# Designing a minibinder against Spo0A

The target is the sporulation initiation factor Spo0A C-terminal domain-containing protein from Eubacteriales.

Target sequence: MKIYSEDAYHLLHRLGATANYTGFSYLVRALQLCAEEPERLLLVTKWLYPDVAKQYGTNWKAVERNIRTVGRVIWNSNRPLLEDLARRELSQKPCTAQLLAILHASLLPSGSSTDEE

Starting binder: SKEELEEIERILFVLPQDLAGLIEEADKEGDSEKQERLKRIYRIVFKAYIEVKRARKRVEEEEEQ

A model of the two together, with the target as the first chain:
């Protein structure tokens, strides 16, 4: 779980998403789970969203829908920062898997200084 | 060189984003073989990104002495 929760929280606020969106909490939790096990990012409908849904007493489709709404808020509120995080221009709003990939990569610590010998 | 590592790092940073989208599309289409191939590629690319990022950082640290 690590310290990434605070970074994810602050990053989403800079992107224009706020905690009053249900998908904000789902997205923060999804990013935490991806930090613990990155393979979840490859299994969004079969593993990631179901795990989030279990923790919030809902279903995976509701998780996906609410995250997609946050993605639209981010796109409309601070597209330039989202493109900065993606390190490229984005011709269209990213889907939820792309959004998660952009945010996950942006939240990885420069702690690759932790090594690999 | 450092510049070459930086360019490779950028390419490897961007590719997983597109792959994530393609994987989601394959899942929605029910194309399990395509989805599994794309997942394997994603893992290779992401690992390469991490390795190149580490190599670039080592070069930068040596230059900052």
């Amino acid at each position: 779980m690590k310290i990434y929760s605070e970074d994810a929280y602050h990053l989403l606020h800079r992107l224009g998403a706020t905690a009053n969106y249900t998908g904000f909490s789902y997205l923060v939790r999804a990013l935490q789970l991806c930090a613990e096990e990155p393979e979840r990012l490859l299994l969004v409908t079969k593993w990631l969203y179901p795990d989030v849904a279990k923790q919030y007493g809902t279903n995976w489709k509701a998780v996906e829908r609410n995250i997609r709404t946050v993605g639209r808020v981010i796109w409309n509120s601070n597209r330039p920062l989202l493109e900065d995080l993606a390190r490229r221009e984005l011709s269209q709003k990213p889907c939820t898997a792309q959004l998660l990939a952009i945010l996950h990569a942006s939240l990885l610590p420069s702690g690759s200084s932790t090594d690999e010998e | 060189s450092k510049e070459e590592l930086e360019e490779i790092e950028r390419i490897l940073f961007v590719l997983p984003q597109d792959l994530a989208g393609l994987i989601e599309e394959a899942d929605k289409e029910g194309d399990s073989e395509k989805q599994e191939r794309l997942k394997r590629i994603y893992r290779i690319v992401f690992k390469a990104y991490i390795e190149v990022k580490r190599a670039r950082k080592r070069v930068e640290e040596e230059e900052e002495q």

All structures and outcomes here come from computation, not measurement.

## Candidate 1

Is p.Gln17Asp with p.Lys57Ala a predicted improvement over the starting binder?

Result: No, a large step backward. Gln17 hydrogen-bonds to target Arg88 and the Ala86 backbone, and Lys57 to target Ser110. The variant cannot be placed reliably. The shorter aspartate may miss those partners, but either mutation could be responsible.

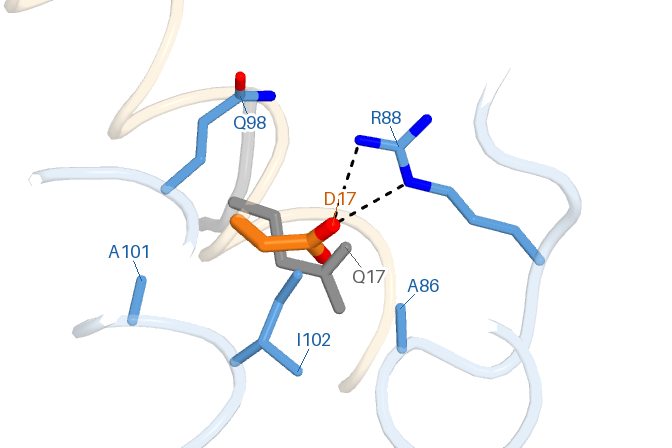
The p.Gln17Asp site, with the old side chain gray, the new one orange, and target residues including Ala86, Arg88 and Ile102 blue. Dashes in these pictures mark polar contacts in a single prediction; only those that persist from model to model count as bonds in the text.

## Candidate 2

Say we introduce p.Lys39Ile and p.Phe46Tyr. Gain, loss or no change in predicted binding?

Result: Gain, making this the current lead. Ile39 keeps target Leu42 but gives up Leu43, while Tyr46 only grazes target Leu108. Binder Ile23 also reaches Leu42, so better nonpolar cover of that leucine may help.

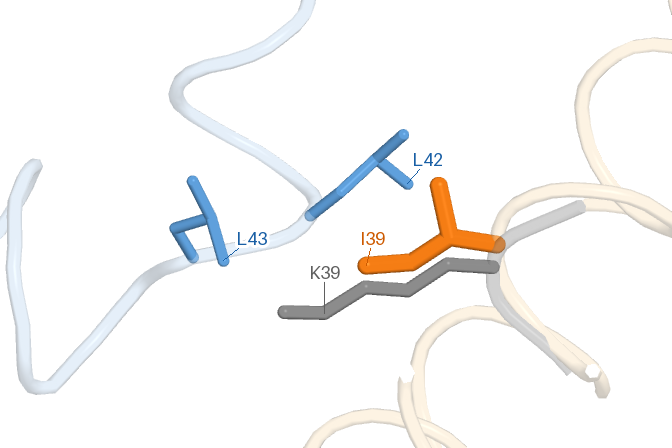
The p.Lys39Ile site beside target Leu42 and Leu43.

## Candidate 3

Would p.Tyr42Pro with p.Lys57Arg be expected to raise or lower binding relative to the current lead?

Result: Lower it, most likely. Pro42 still meets target Leu42, but proline lacks a backbone NH and may distort the binder's second helix. Arg57 finds no steady partner, where lysine made only glancing contacts.

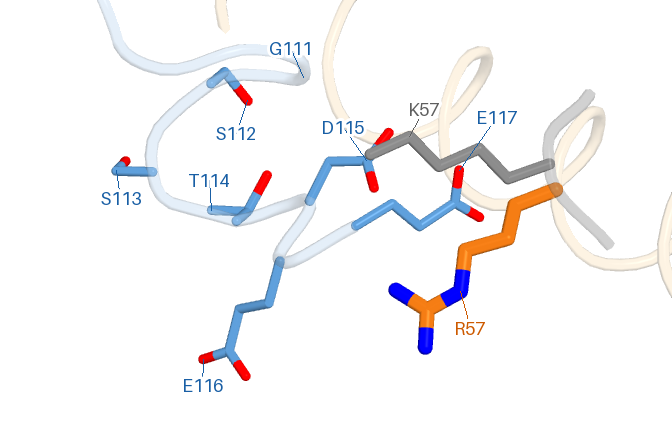
The p.Lys57Arg site with target Gly111 through Glu117.

## Candidate 4

Do p.Phe13Ile and p.Gly21Arg push predicted affinity up or down?

Result: Down. Ile13 retains target Arg87 and Ala105 but loses Ala86, and Arg21 settles against target Cys95. Binder Gln17 loses its hydrogen bond to target Arg88, which may contribute.

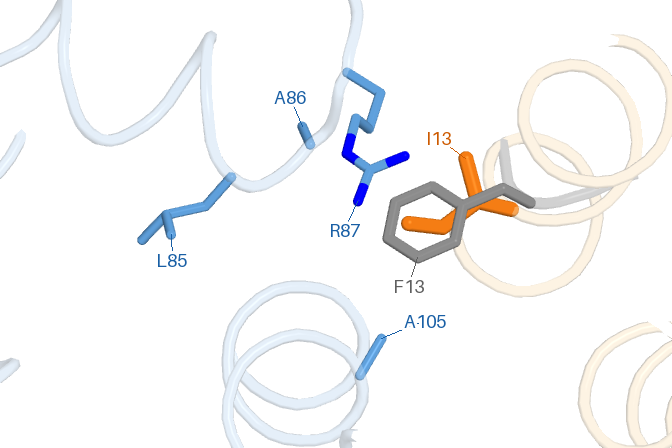
The p.Phe13Ile site with target Ala86, Arg87 and Ala105.

## Candidate 5

Is p.Ala20Gly with p.Lys57Ala worth synthesizing for tighter binding?

Result: No, it is predicted to bind far worse. No dependable bound structure emerges. In the current lead, Ala20 rests on target Ala97, while Lys57 merely brushes the target's tail. Glycine removes the contacting methyl group and may loosen the first helix.

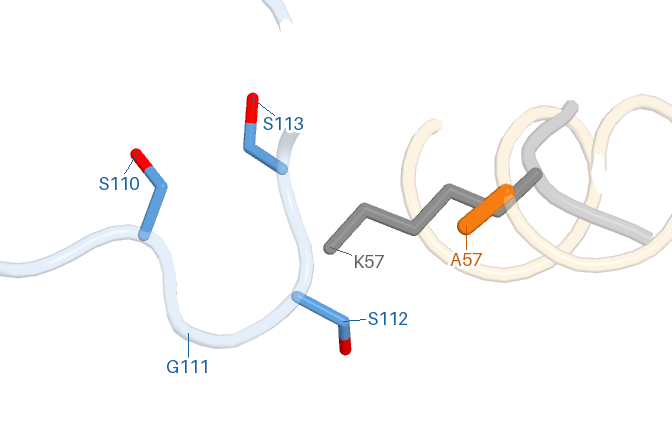
The p.Lys57Ala site near target Ser110 through Ser113, with the variant overlaid on the earlier pose.

## Candidate 6

Would dropping p.Phe13Asn with p.Tyr49Phe mean missing a better predicted binder?

Result: Yes, keep it; it becomes the current lead. Tyr49 only skims target Arg87, whereas Phe49 lies against target Ala105 and Leu108. Asn13 keeps just Arg87. Losing the hydroxyl plausibly suits that nonpolar patch, though neither mutation is tested alone.

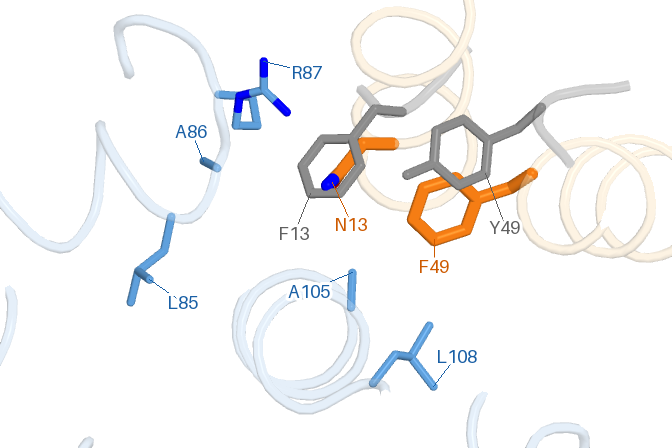
The p.Phe13Asn and p.Tyr49Phe sites with target Arg87, Ala105 and Leu108.

## Candidate 7

Is p.Ile39Ala with p.Lys57Glu a predicted improvement over the current lead?

Result: Yes, and both carry forward. Ala39 still contacts target Leu42 despite its size. Where Lys57 hardly reaches target Ser110, Glu57 rests against it and hydrogen-bonds to the Gly111 backbone. Binder Gln35 also gains a hydrogen bond to the Leu42 backbone, suggesting a closer fit.

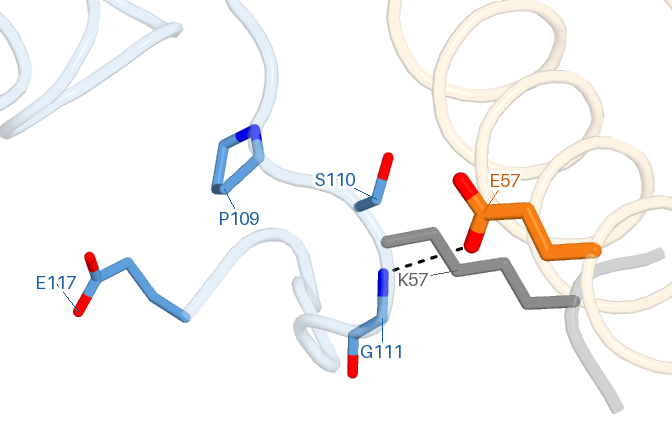
The p.Lys57Glu site with target Pro109, Ser110 and Gly111.

## Candidate 8

Suppose we add p.Arg10Glu and p.Tyr42Lys. Gain, loss or no change?

Result: A large predicted loss. Glu10 adds a salt bridge to target Arg87, and Lys42 a hydrogen bond to the target's Leu41 backbone. However, binder Ile23 leaves target Leu42, and binder Asp27 loses its hydrogen bond to target Thr45. The new polar contacts apparently cannot compensate.

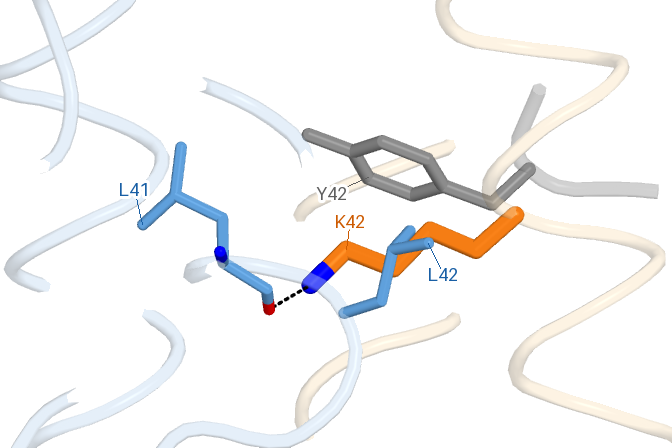
The p.Tyr42Lys site beside target Leu41 and Leu42.

## Candidate 9

Should we expect p.Glu24Asp with p.Arg43Pro to raise or lower binding?

Result: Lower it, probably. Asp24 loses the hydrogen bond to target Thr96 yet remains near the like-charged Glu64. Pro43 forfeits arginine's salt bridge to target Glu39 and may strain its helix.

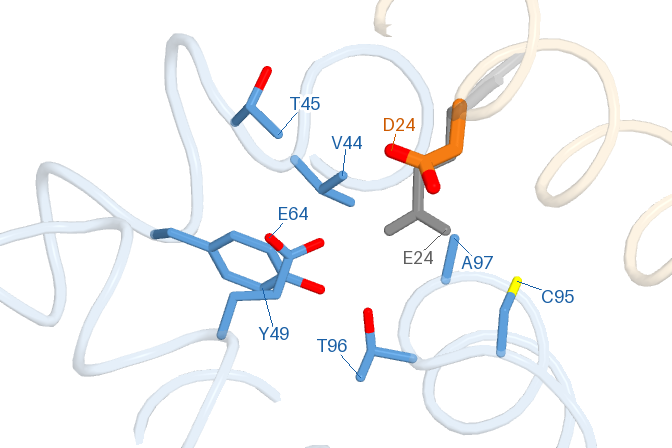
The p.Glu24Asp site with target Glu64, Thr96 and Ala97.

## Candidate 10

Does modelled affinity go up or down with p.Glu24Ile and p.Arg43Lys?

Result: Down. Ile24 keeps target Val44 and Ala97, shedding both the charge near Glu64 and the Thr96 hydrogen bond. Lys43 stays against target Glu39 and Leu42 without the salt bridge, suggesting that positive charge alone cannot replace arginine.

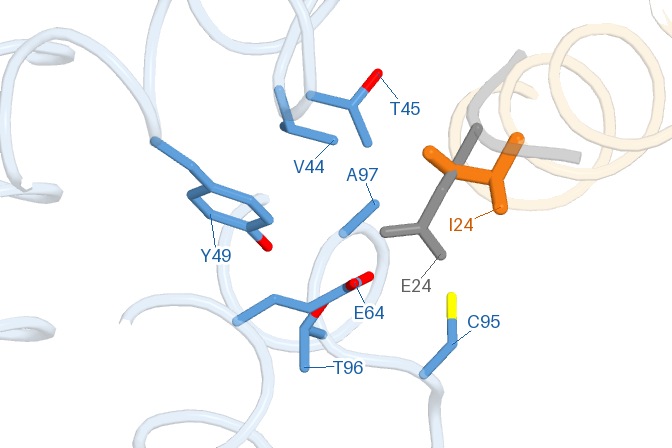
The p.Glu24Ile site with target Val44, Glu64 and Ala97.

## Candidate 11

If tighter binding is the goal, is p.Arg10His with p.Lys28Ala worth making?

Result: No, predicted binding is much weaker. His10 stays on target Arg87 and adds a hydrogen bond to its backbone. Ala28 loses lysine's salt bridge to target Glu64, the likelier cost.

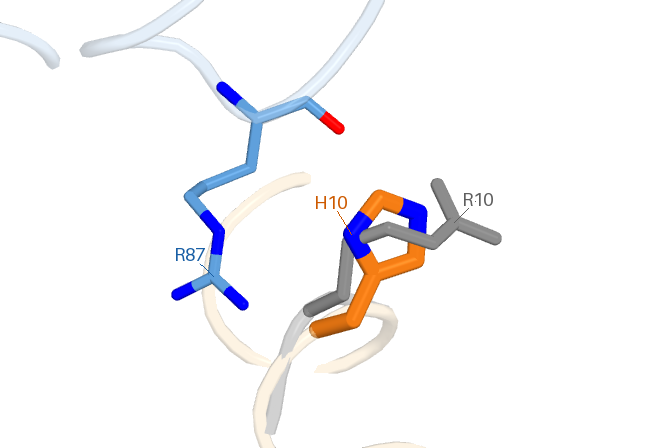
The p.Arg10His site beside target Arg87.

## Candidate 12

If we discard p.Glu24Asn with p.Arg54Lys, do we miss a better binder?

Result: No, predicted binding is about the same, so the current lead stays. Asn24 trades the hydrogen bond with target Thr96 for bonds to the Leu41 and Val44 backbones, perhaps offset by packing lost elsewhere. Neither residue at binder position 54 holds a steady contact.

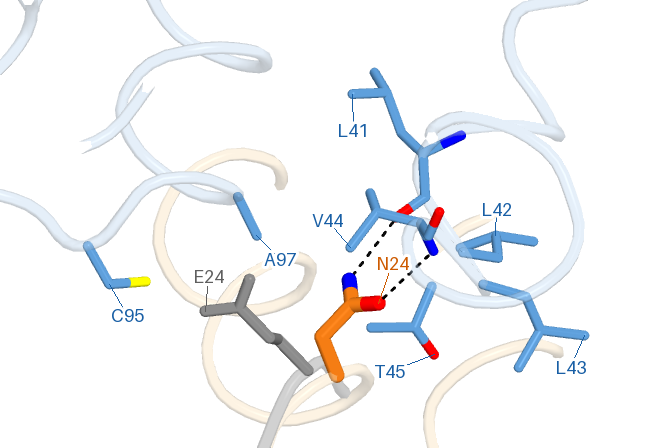
The p.Glu24Asn site with target Leu41, Val44 and Ala97.

## Candidate 13

Does p.Arg43Ala with p.Lys47Leu improve on the current lead?

Result: No, it is a major predicted setback. The variant's placement is uncertain. Lys47 has no stable target partner to lose, so suspicion falls on removing Arg43, which bridges to target Glu39 and leans on Leu42.

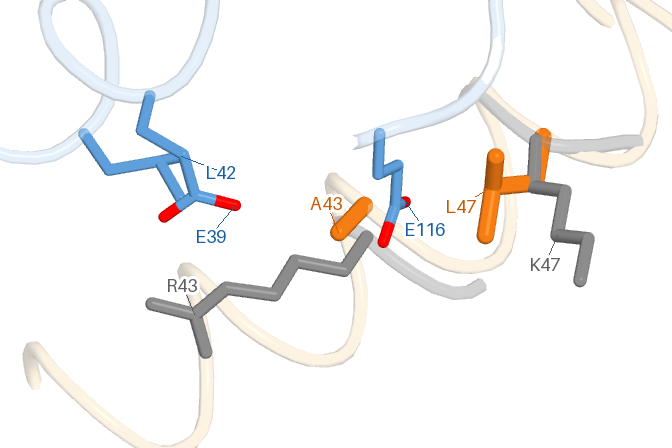
The p.Arg43Ala and p.Lys47Leu sites, overlaid on the earlier pose, with target Glu39, Leu42 and Glu116.

## Candidate 14

Say we build in p.Asp27Gly and p.Lys53Gly. Gain, loss or no real change?

Result: A large computed loss. Asp27 hydrogen-bonds to target Thr45 and forms a salt bridge with Lys46, while binder Lys53 lies against target Leu108. The glycines keep none of this and may also destabilize both helices.

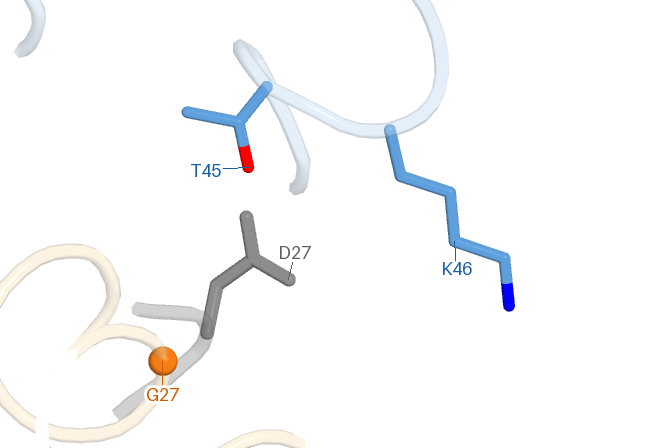
The p.Asp27Gly site beside target Thr45 and Lys46.

## Candidate 15

Are p.Glu6Arg and p.Ala20Gly expected to raise or lower binding?

Result: Lower it, most likely. Binder position 6 only grazes target Arg87 with either charge. Gly20 nearly loses alanine's contact with target Ala97, again suggesting that the methyl group matters.

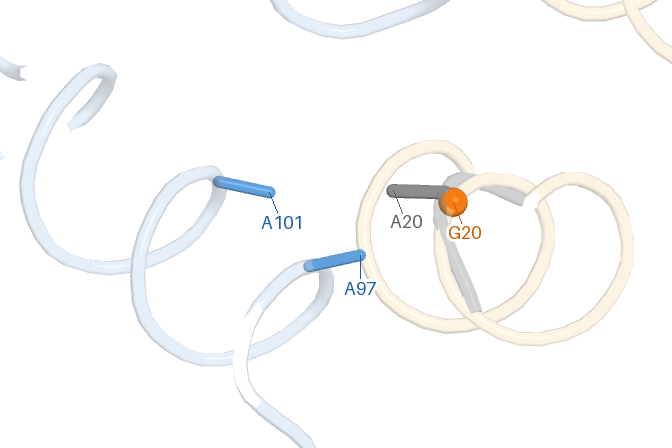
The p.Ala20Gly site with target Ala97 and Ala101.

## Candidate 16

Do p.Glu24Ala and p.Lys53Phe move predicted affinity up or down?

Result: Neither, it seems, and the current lead stands. Phe53 contacts target Leu108, as lysine does. Ala24 gives up packing and the hydrogen bond to target Thr96 but removes a charge near target Glu64, effects that may cancel.

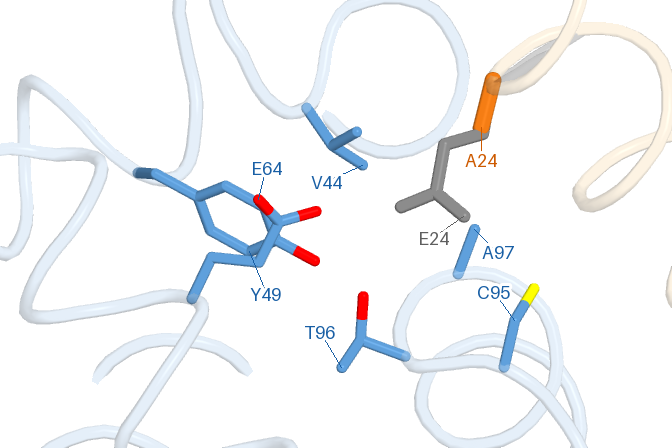
The p.Glu24Ala site with target Val44, Glu64, Thr96 and Ala97.

## The final design

Candidate 7 is best overall, with a confidently modelled interface and far better predicted binding than the start. It carries p.Phe13Asn, p.Lys39Ala, p.Phe46Tyr, p.Tyr49Phe and p.Lys57Glu.

Final sequence: SKEELEEIERILNVLPQDLAGLIEEADKEGDSEKQERLARIYRIVYKAFIEVKRARERVEEEEEQ

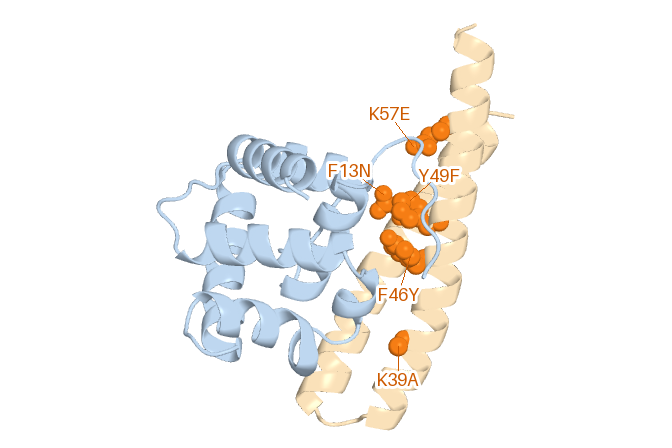
The final complex, with the target pale blue, the binder pale orange and side chains changed from the start as orange spheres.

## What this target wants

Because mutations come in pairs, individual preferences are inferences. On the binder's first helix, the predictions favor keeping Gln17 for hydrogen bonds to target Ala86 and Arg88, a small Ala20 against target Ala97, an acidic Asp27 for target Thr45 and Lys46, and a basic Lys28 for target Glu64.

On the second helix, they favor Ala39 and Tyr42 around target Leu42, Arg43 opposite target Glu39, Tyr46 hydrogen-bonding to target His104, a nonpolar Phe49 on target Ala105 and Leu108, and Glu57 by target Ser110 and Gly111.

Binder positions 24, 53 and 54 tolerate some substitutions. The predictions argue against putting glycine or proline at helical contact positions, and against giving up the salt bridges of binder residues 27, 28 and 43.